The binder covered a patch of a bacterial DUF985 domain-containing protein made of short strands, neighboring loops and the C-terminal tail, where aromatic side chains lay among charged ones. The starting design, a helical minibinder of 80 residues, faced this surface mainly with helices 2 and 5.

Target sequence: MKNYEKIIKTLGLEPHPEGGYFKETYRSDLLISKEGLKNIYSGSRCASTFAYFILTNDQPKSFLHQLKSDEMFHLYDGGPLDVLLLYPNGDGAIQTLGKDLEKGERPQTLIPKGTWFGALLNRSASYALIGCTVSPGFEFEDFTLEVPEDLKAKYSDFSEMIESLTFKK

Starting binder: MAAEYVLREIRSARSPRELAPVALVLRRLINGDVSDEVLSFLDPEEVRRFRSVAEGMSGEELVEAFFEAFKRFYELQRSQ

Folding the sequences together gives this model.
């Protein structure tokens, strides 16, 4: 039995269409009205949602996507996990979610709203178990998977990783 | 029609486990990044069935269906 199979079973994680395994574990009962959200969203949103997500060495990718809300990745076990961040202002970065602080790894990665982001499990890792916090809380209509045609041109320093993490065809 | 059949199966799935065969077959046909090992943990009859049907779908139809599977997954998570 692979070491991450026990984690998946114990936490009740379910196969995710993007790959890996996922479970939303918390959805706040505090609702913020559309007006309280400055009419940026299509309706009300709860204050926050939280999930487990696990990437494994046989499903090592989280494809590039964009979310209307802020998200934070929290490393709970395993890693490292490389997170590609393509910020709205045109800058990009790769931040390594991991425990080796001396190497610049961090166990938290902020993904500001409107960022195109994806992730790739480091080849040295068997898995990465992460927490995903989304504020205001996740609704599917806030999520976009269709990568713009010009993304590689706009973030040319990251072309190869963009190509690798783009859901295509 | 293959695309209509696949979309109906996605929309009628009652759990993430029930959804997984069609979703992962679609992902494999689109990107090729789902291994035989990953598929071997799914119901082999379901994997074979969806492979057969999805072979008749265009790339655009496959991507549309996969997006519907993504949406359905989050709906099912909310119902648990």
């Amino acid at each position: 039995m692979k070491n991450y199979e026990k984690i998946i079973k114990t936490l009740g994680l379910e196969p995710h269409p993007e790959g890996g395994y996922f479970k939303e574990t918390y959805r706040s009962d505090l609702l913020i009205s559309k007006e309280g959200l400055k009419n940026i969203y299509s309706g009300s949103r709860c204050a926050s949602t939280f999930a487990y997500f696990i990437l494994t060495n046989d499903q090592p990718k989280s494809f590039l996507h964009q979310l209307k809300s802020d998200e934070m990745f929290h490393l709970y076990d395993g890693g490292p996990l490389d997170v590609l961040l393509l910020y709205p202002n045109g800058d990009g970065a790769i931040q390594t979610l991991g425990k080796d602080l001396e190497k610049g790894e961090r166990p938290q990665t902020l993904i500001p709203k409107g960022t195109w982001f994806g992730a790739l499990l480091n080849r040295s890792a068997s898995y990465a178990l992460i927490g995903c916090t989304v504020s205001p809380g996740f609704e599917f209509e806030d999520f976009t998977l269709e990568v713009p045609e010009d993304l590689k041109a706009k973030y040319s320093d990251f072309s190869e990783m963009i190509e690798s993490l783009t859901f295509k065809k | 029609m293959a695309a209509e059949y696949v979309l109906r199966e996605i929309r009628s799935a009652r759990s993430p486990r029930e959804l997984a065969p069609v979703a992962l077959v679609l992902r494999r046909l689109i990107n090729g990044d789902v291994s035989d090992e990953v598929l071997s943990f799914l119901d082999p009859e379901e994997v074979r069935r969806f492979r057969s049907v999805a072979e008749g779908m265009s790339g655009e139809e496959l991507v549309e269906a996969f997006f519907e599977a993504f949406k359905r997954f989050y709906e099912l998570q909310r119902s648990q």

All structures and binding outcomes here came from computer models of the complex, and none was measured. Each step applied mutations to the baseline, the best design up to that point, and was compared with it.

## Step 1: F73->Y

F73->Y was predicted to impair binding. In helix 5, F73 had packed against target H16, P17 and F22. Tyrosine kept these partners, reached P15 and hydrogen-bonded to the target backbone at E14 and F22. The contacts did not explain the loss, though stripping water from the hydroxyl may have cost more than those bonds returned.

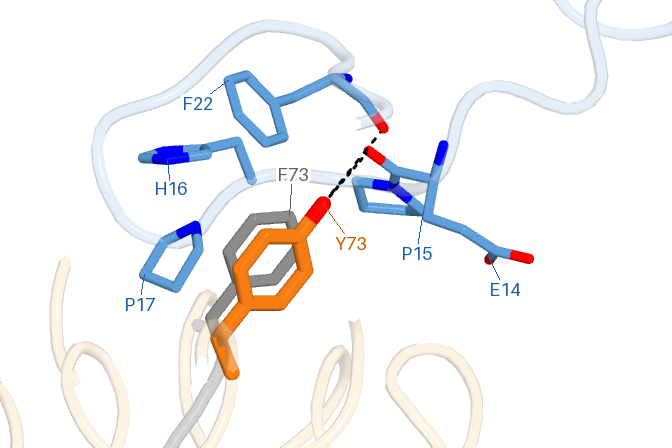
F73->Y beside target E14, P15, H16, P17 and F22, with the old side chain gray, the new one orange and target residues blue. These views use one predicted model apiece and draw its polar contacts as dashes; only those that persist from model to model count as bonds in the text.

## Step 2: R17->Q + A23->V + F73->T + Q77->A

R17->Q + A23->V + F73->T + Q77->A was computed to be strongly unfavorable. The model could not place this variant reliably, so its contacts were unknown. The mutations removed the charge that paired with target E14, enlarged a residue against P17 and shortened both F73 and Q77, which had leaned on F22. Any of these could have contributed.

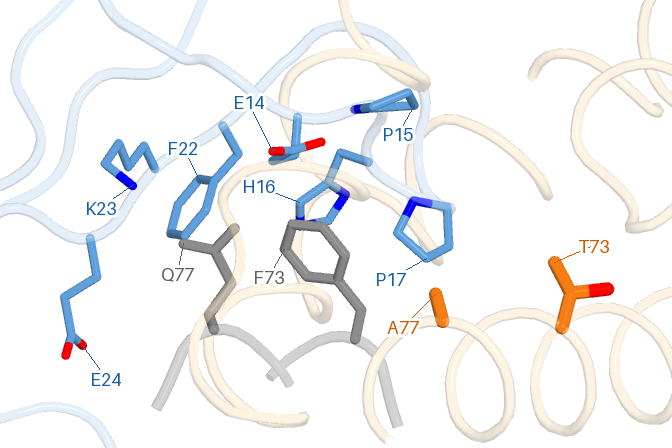
F73->T and Q77->A overlaid on the baseline's pose, near target H16, P17, F22 and E24.

## Step 3: I30->F + D33->Y + F66->K

I30->F + D33->Y + F66->K underperformed in silico. Position 30 stayed on target F167, and loop position 33 still only grazed the surface. Lysine at 66 gave up the phenylalanine's contact with target P17 and formed a salt bridge with E18, while binder R27 lost its hydrogen bond to the E18 backbone. Trading nonpolar packing for an ion pair may have been costly, but that change was not tested alone.

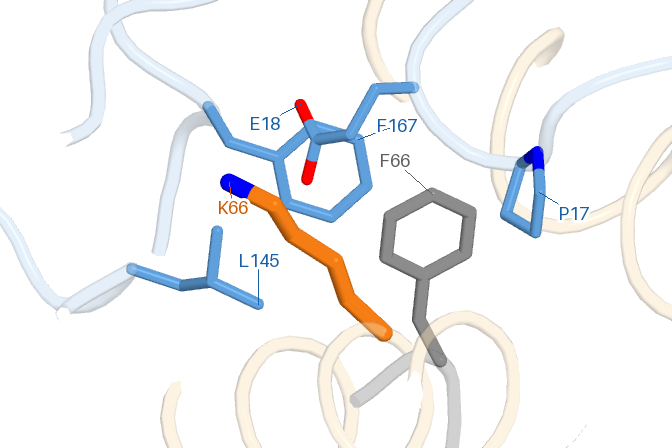
F66->K with target P17, E18, L145 and F167.

## Step 4: R27->M

R27->M was predicted to bind better. The helix 2 arginine had rested on target E18 and F63 and hydrogen-bonded to the E18 backbone. Methionine gave up the bond, kept the packing and also reached F167. Nearby, binder N31 gained a hydrogen bond to the F167 backbone, and binder D33 a salt bridge with K61. Closer engagement of the target's tail plausibly accounted for the gain. M27 entered the baseline.

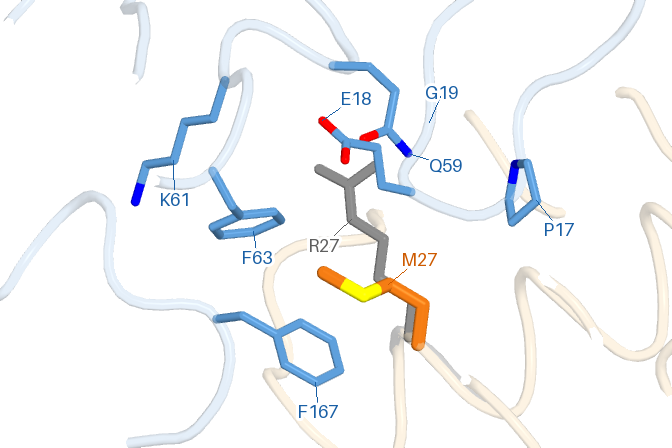
R27->M among target E18, K61, F63 and F167.

## Step 5: P16->I + R17->Q + I30->F

P16->I + R17->Q + I30->F was predicted to be damaging. Isoleucine extended the packing at position 16 from target E14 to P15, and F30 touched K168 as well as F167. However, Q17 lost the arginine's salt bridge with E14 and its other target contacts, and binder N31 lost its bond to the F167 backbone. The larger hydrophobic residues brought no net benefit in this combination, and the cause of the drop remained open.

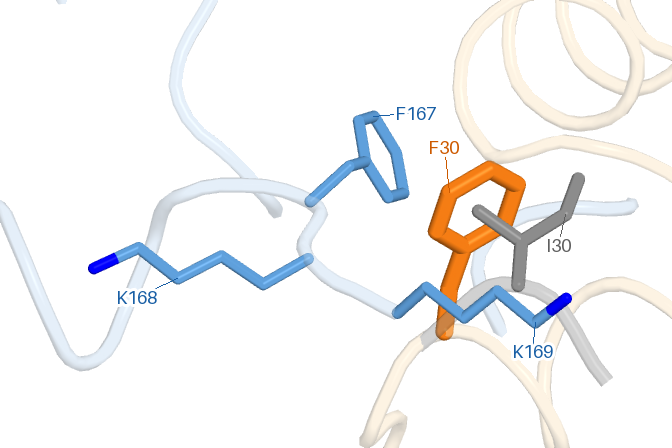
I30->F against target F167, K168 and K169.

## Step 6: R78->K

R78->K was predicted to be tolerated, with little change either way. Like arginine, lysine formed a salt bridge with target E139 and lay against the similarly charged target R27. Either long, positive side chain appeared to serve at this end of helix 5. The baseline kept R78.

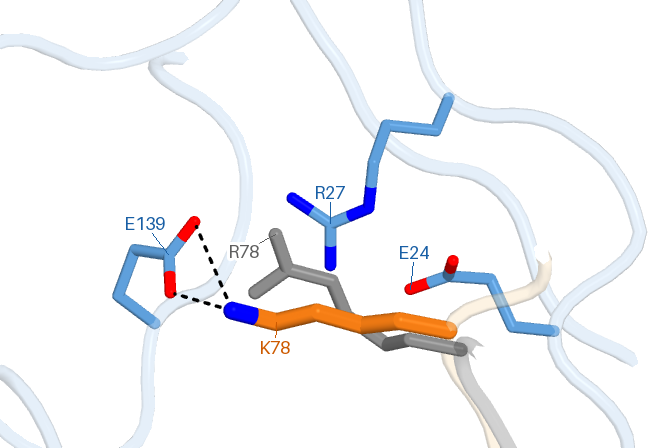
R78->K near target E24, R27 and E139.

## Step 7: R17->I

R17->I was computed to be about neutral. The arginine's salt bridge with target E14, backbone bond to L13 and packing on P15 all disappeared, and isoleucine found no lasting partner. Binder Q77 and Q80 formed hydrogen bonds to E14 instead, perhaps compensating. The salt bridge therefore looked dispensable, which made its loss a weak explanation for step 5. The mutation was not kept.

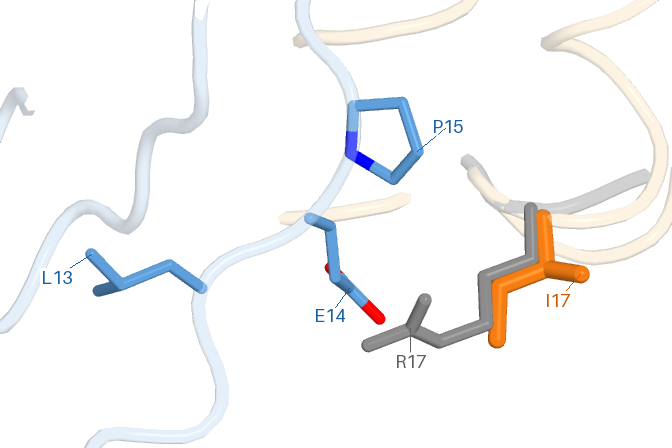
R17->I next to target L13, E14 and P15.

## Step 8: I30->L + K71->S + F73->W

I30->L + K71->S + F73->W was predicted to bind far worse. L30 remained on target F167 and S71 on F140. W73 kept the phenylalanine's partners and added a hydrogen bond to the P15 backbone, while binder F66 lost contact with E18. Such small differences did not account for so large a drop. As in step 1, a bigger ring and extra hydrogen bonding at 73 accompanied a poorer prediction, although here other mutations could have been responsible.

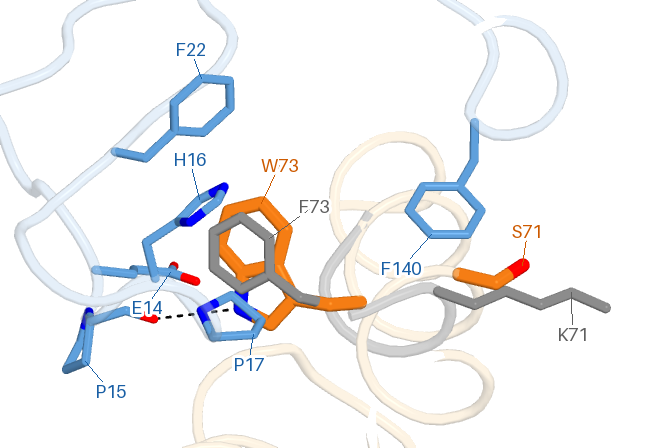
F73->W and K71->S with target P15, H16, P17, F22 and F140.

## Step 9: F66->Y

F66->Y performed about as well as the baseline in silico. F66 had packed on target P17, E18 and F167. Tyrosine stayed on P17 and F167, reached L145 and hydrogen-bonded to the backbone of P17 and E18. Elsewhere, binder M27 left F167 and binder Q77 lost a backbone bond to F22, so gains and losses may have canceled. F66 was retained.

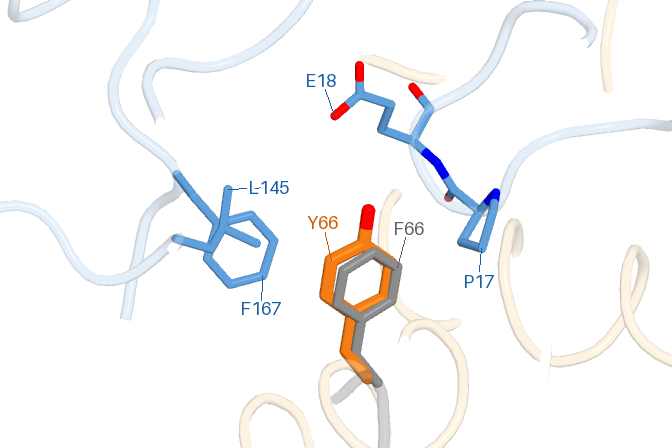
F66->Y between target P17, E18, L145 and F167.

## Step 10: F70->L

F70->L was predicted to improve binding. The helix 5 phenylalanine had touched target H16, F140 and F143, whereas leucine sat against P17 and F140. The contacts alone offered no clear reason for the gain. A smaller, more flexible hydrophobic side chain may simply have fitted better between the target's proline and its aromatic cluster. L70 was carried forward.

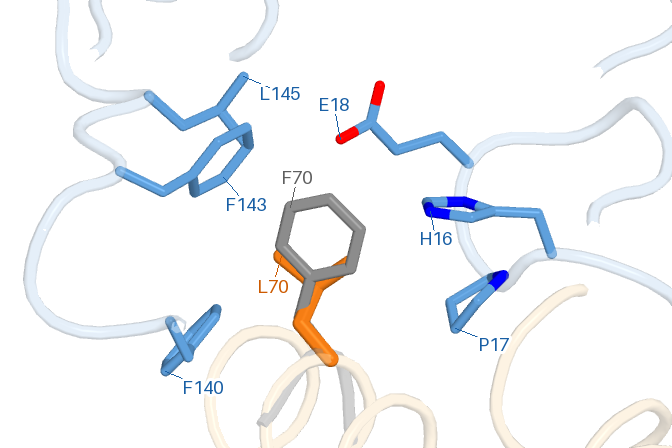
F70->L amid target H16, P17, F140 and F143.

## Step 11: L24->Y + V63->Y + F67->L

L24->Y + V63->Y + F67->L outperformed the baseline in silico. In helix 2, L24 had hardly reached the target, but tyrosine packed on P17 and Q59 and hydrogen-bonded to Q59 and the H16 backbone. In helix 5, position 63 exchanged contact with target K168 for F167 and K169, while L67 kept L145 and let go of E146 and F167. The tyrosines seemed to fill underused space, though no mutation could be credited individually. All three joined the baseline.

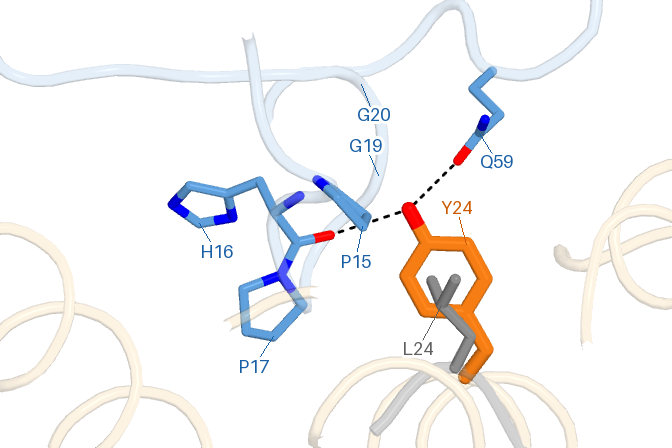
L24->Y with target H16, P17 and Q59.

## Step 12: A23->S + M27->R + L29->Y + S79->Q

A23->S + M27->R + L29->Y + S79->Q was computed to be favorable. Serine packed on target P17 as alanine had, and positions 29 and 79 made no persistent target contact before or after. The restored arginine kept methionine's packing on target E18 and F167 and added hydrogen bonds to Q59 and the P17 backbone. The starting arginine had not packed on F167, so the changed surroundings may have suited this residue better, although its effect was not isolated. All four mutations were adopted.

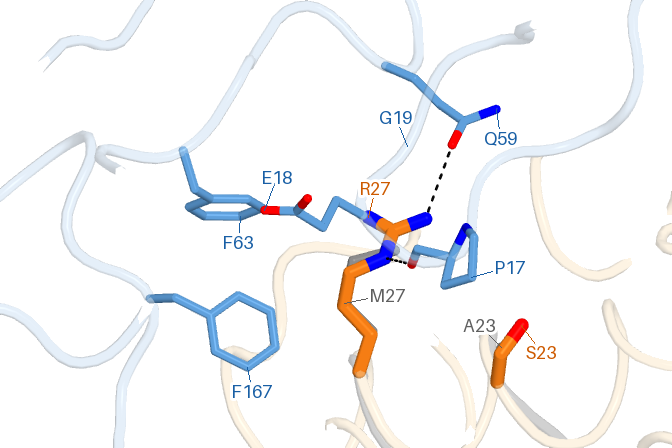
M27->R and A23->S near target P17, E18, Q59 and F167.

## Step 13: P16->M + R17->T + K71->M + Q77->Y

P16->M + R17->T + K71->M + Q77->Y was predicted to bind worse. M16 still touched target E14, position 17 remained marginal, and M71 stayed on F140. Tyrosine at 77 packed on target F22 and E24, but its backbone partner was F22, where glutamine's had been E24. That switch was the clearest difference at the mutated sites, yet too little to establish a cause.

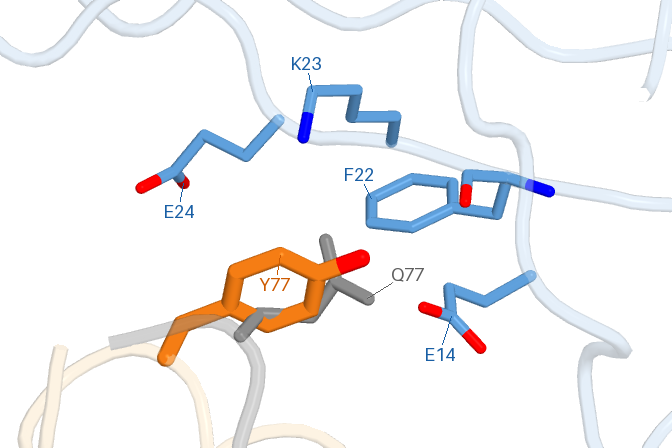
Q77->Y beside target F22, K23 and E24.

## Step 14: R17->N + R27->Y + D33->V + R78->E

R17->N + R27->Y + D33->V + R78->E underperformed by a wide margin in silico. Positions 17 and 33 stayed peripheral. Y27 lay on target E18, G19 and F63, without the arginine's hydrogen bonds or its contact with F167. Binder Y24 also lost its hydrogen bonds and its packing on P17. E78 paired with target R27 but now faced the like charge of E139. Disruption around binder positions 24 and 27 was a plausible cause, possibly compounded by the charge reversal.

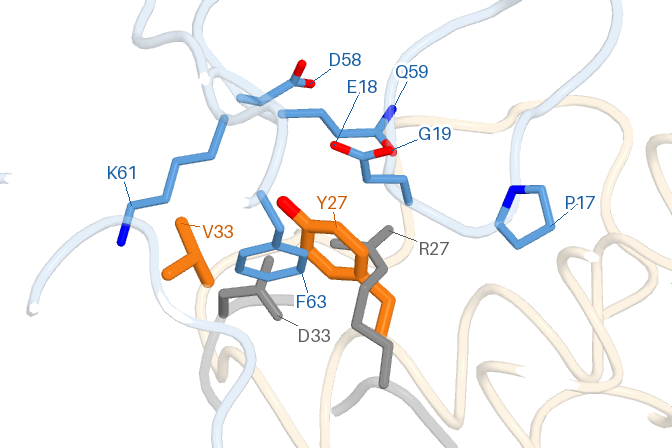
R27->Y and D33->V with target E18, G19, D58, Q59 and F63.

## Step 15: Y24->L + F41->R + Y63->R + L70->F

Y24->L + F41->R + Y63->R + L70->F was predicted to impair binding severely. L24 made only glancing contact, and binder R27 lost its links to target P17, Q59 and F167. R63 engaged target K169 but left F167. R41, replacing a marginal phenylalanine in helix 3, formed a salt bridge with target D58 close to the positive K2. F70 added contacts with H16 and L145, although step 10 had favored leucine. The result was consistent with undoing earlier gains, with the shares unresolved.

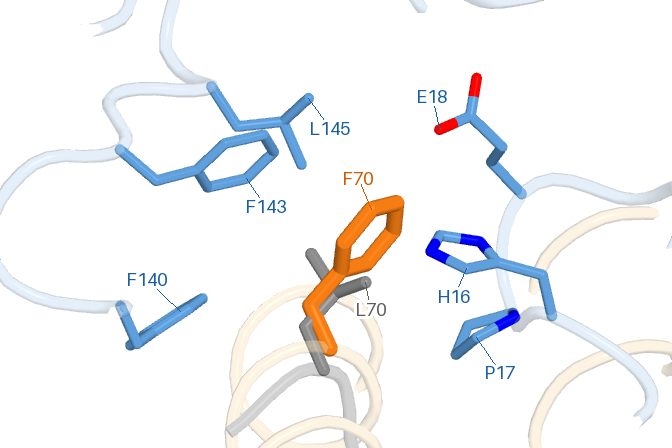
L70->F among target H16, P17, E18, F140, F143 and L145.

## What the predictions favored

The best design came from step 12. It was predicted to bind far better than the start, with a confidently modelled interface, and carried A23->S + L24->Y + L29->Y + V63->Y + F67->L + F70->L + S79->Q.

Final binder: MAAEYVLREIRSARSPRELAPVSYVLRRYINGDVSDEVLSFLDPEEVRRFRSVAEGMSGEELYEAFLEALKRFYELQRQQ

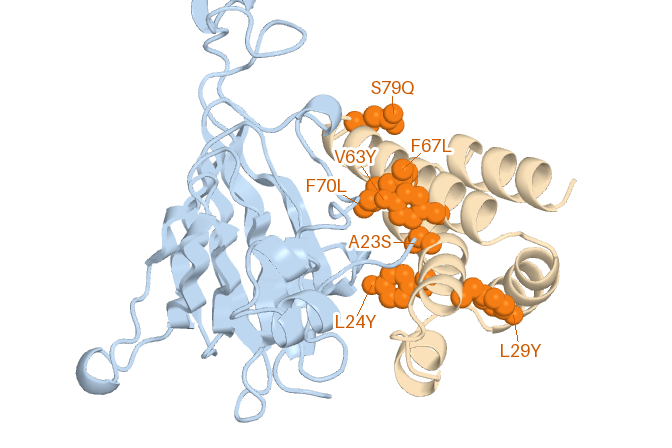
The final complex, with the target pale blue, the binder pale orange and side chains that differ from the start shown as orange spheres.

The predictions favored a binder that surrounded target H16, P17 and E18 and covered the phenylalanines on either side. In helix 5, this meant leucine over phenylalanine at 70, against target F140, and phenylalanine over tyrosine at 73, against F22. Position 66 accepted either phenylalanine or tyrosine. Binder Y74, never varied, lay on target H16, F22, F138 and F140. Y63 and I30 covered target F167, and either arginine or lysine at 78 paired with E139.

In helix 2, the favored arrangement was Y24 beside a long, flexible residue at 27, with arginine there reaching target F167 while both side chains hydrogen-bonded to Q59 and the target backbone. This preference rested on combined mutations, and methionine had been better at 27 in the starting design.

The predictions argued against enlarging position 73 or 70 simply to add contacts, and gave little weight to the salt bridge at 17. More tentatively, since they appeared only in combinations, they disfavored F30, K66, Y27, E78 and replacing Q77.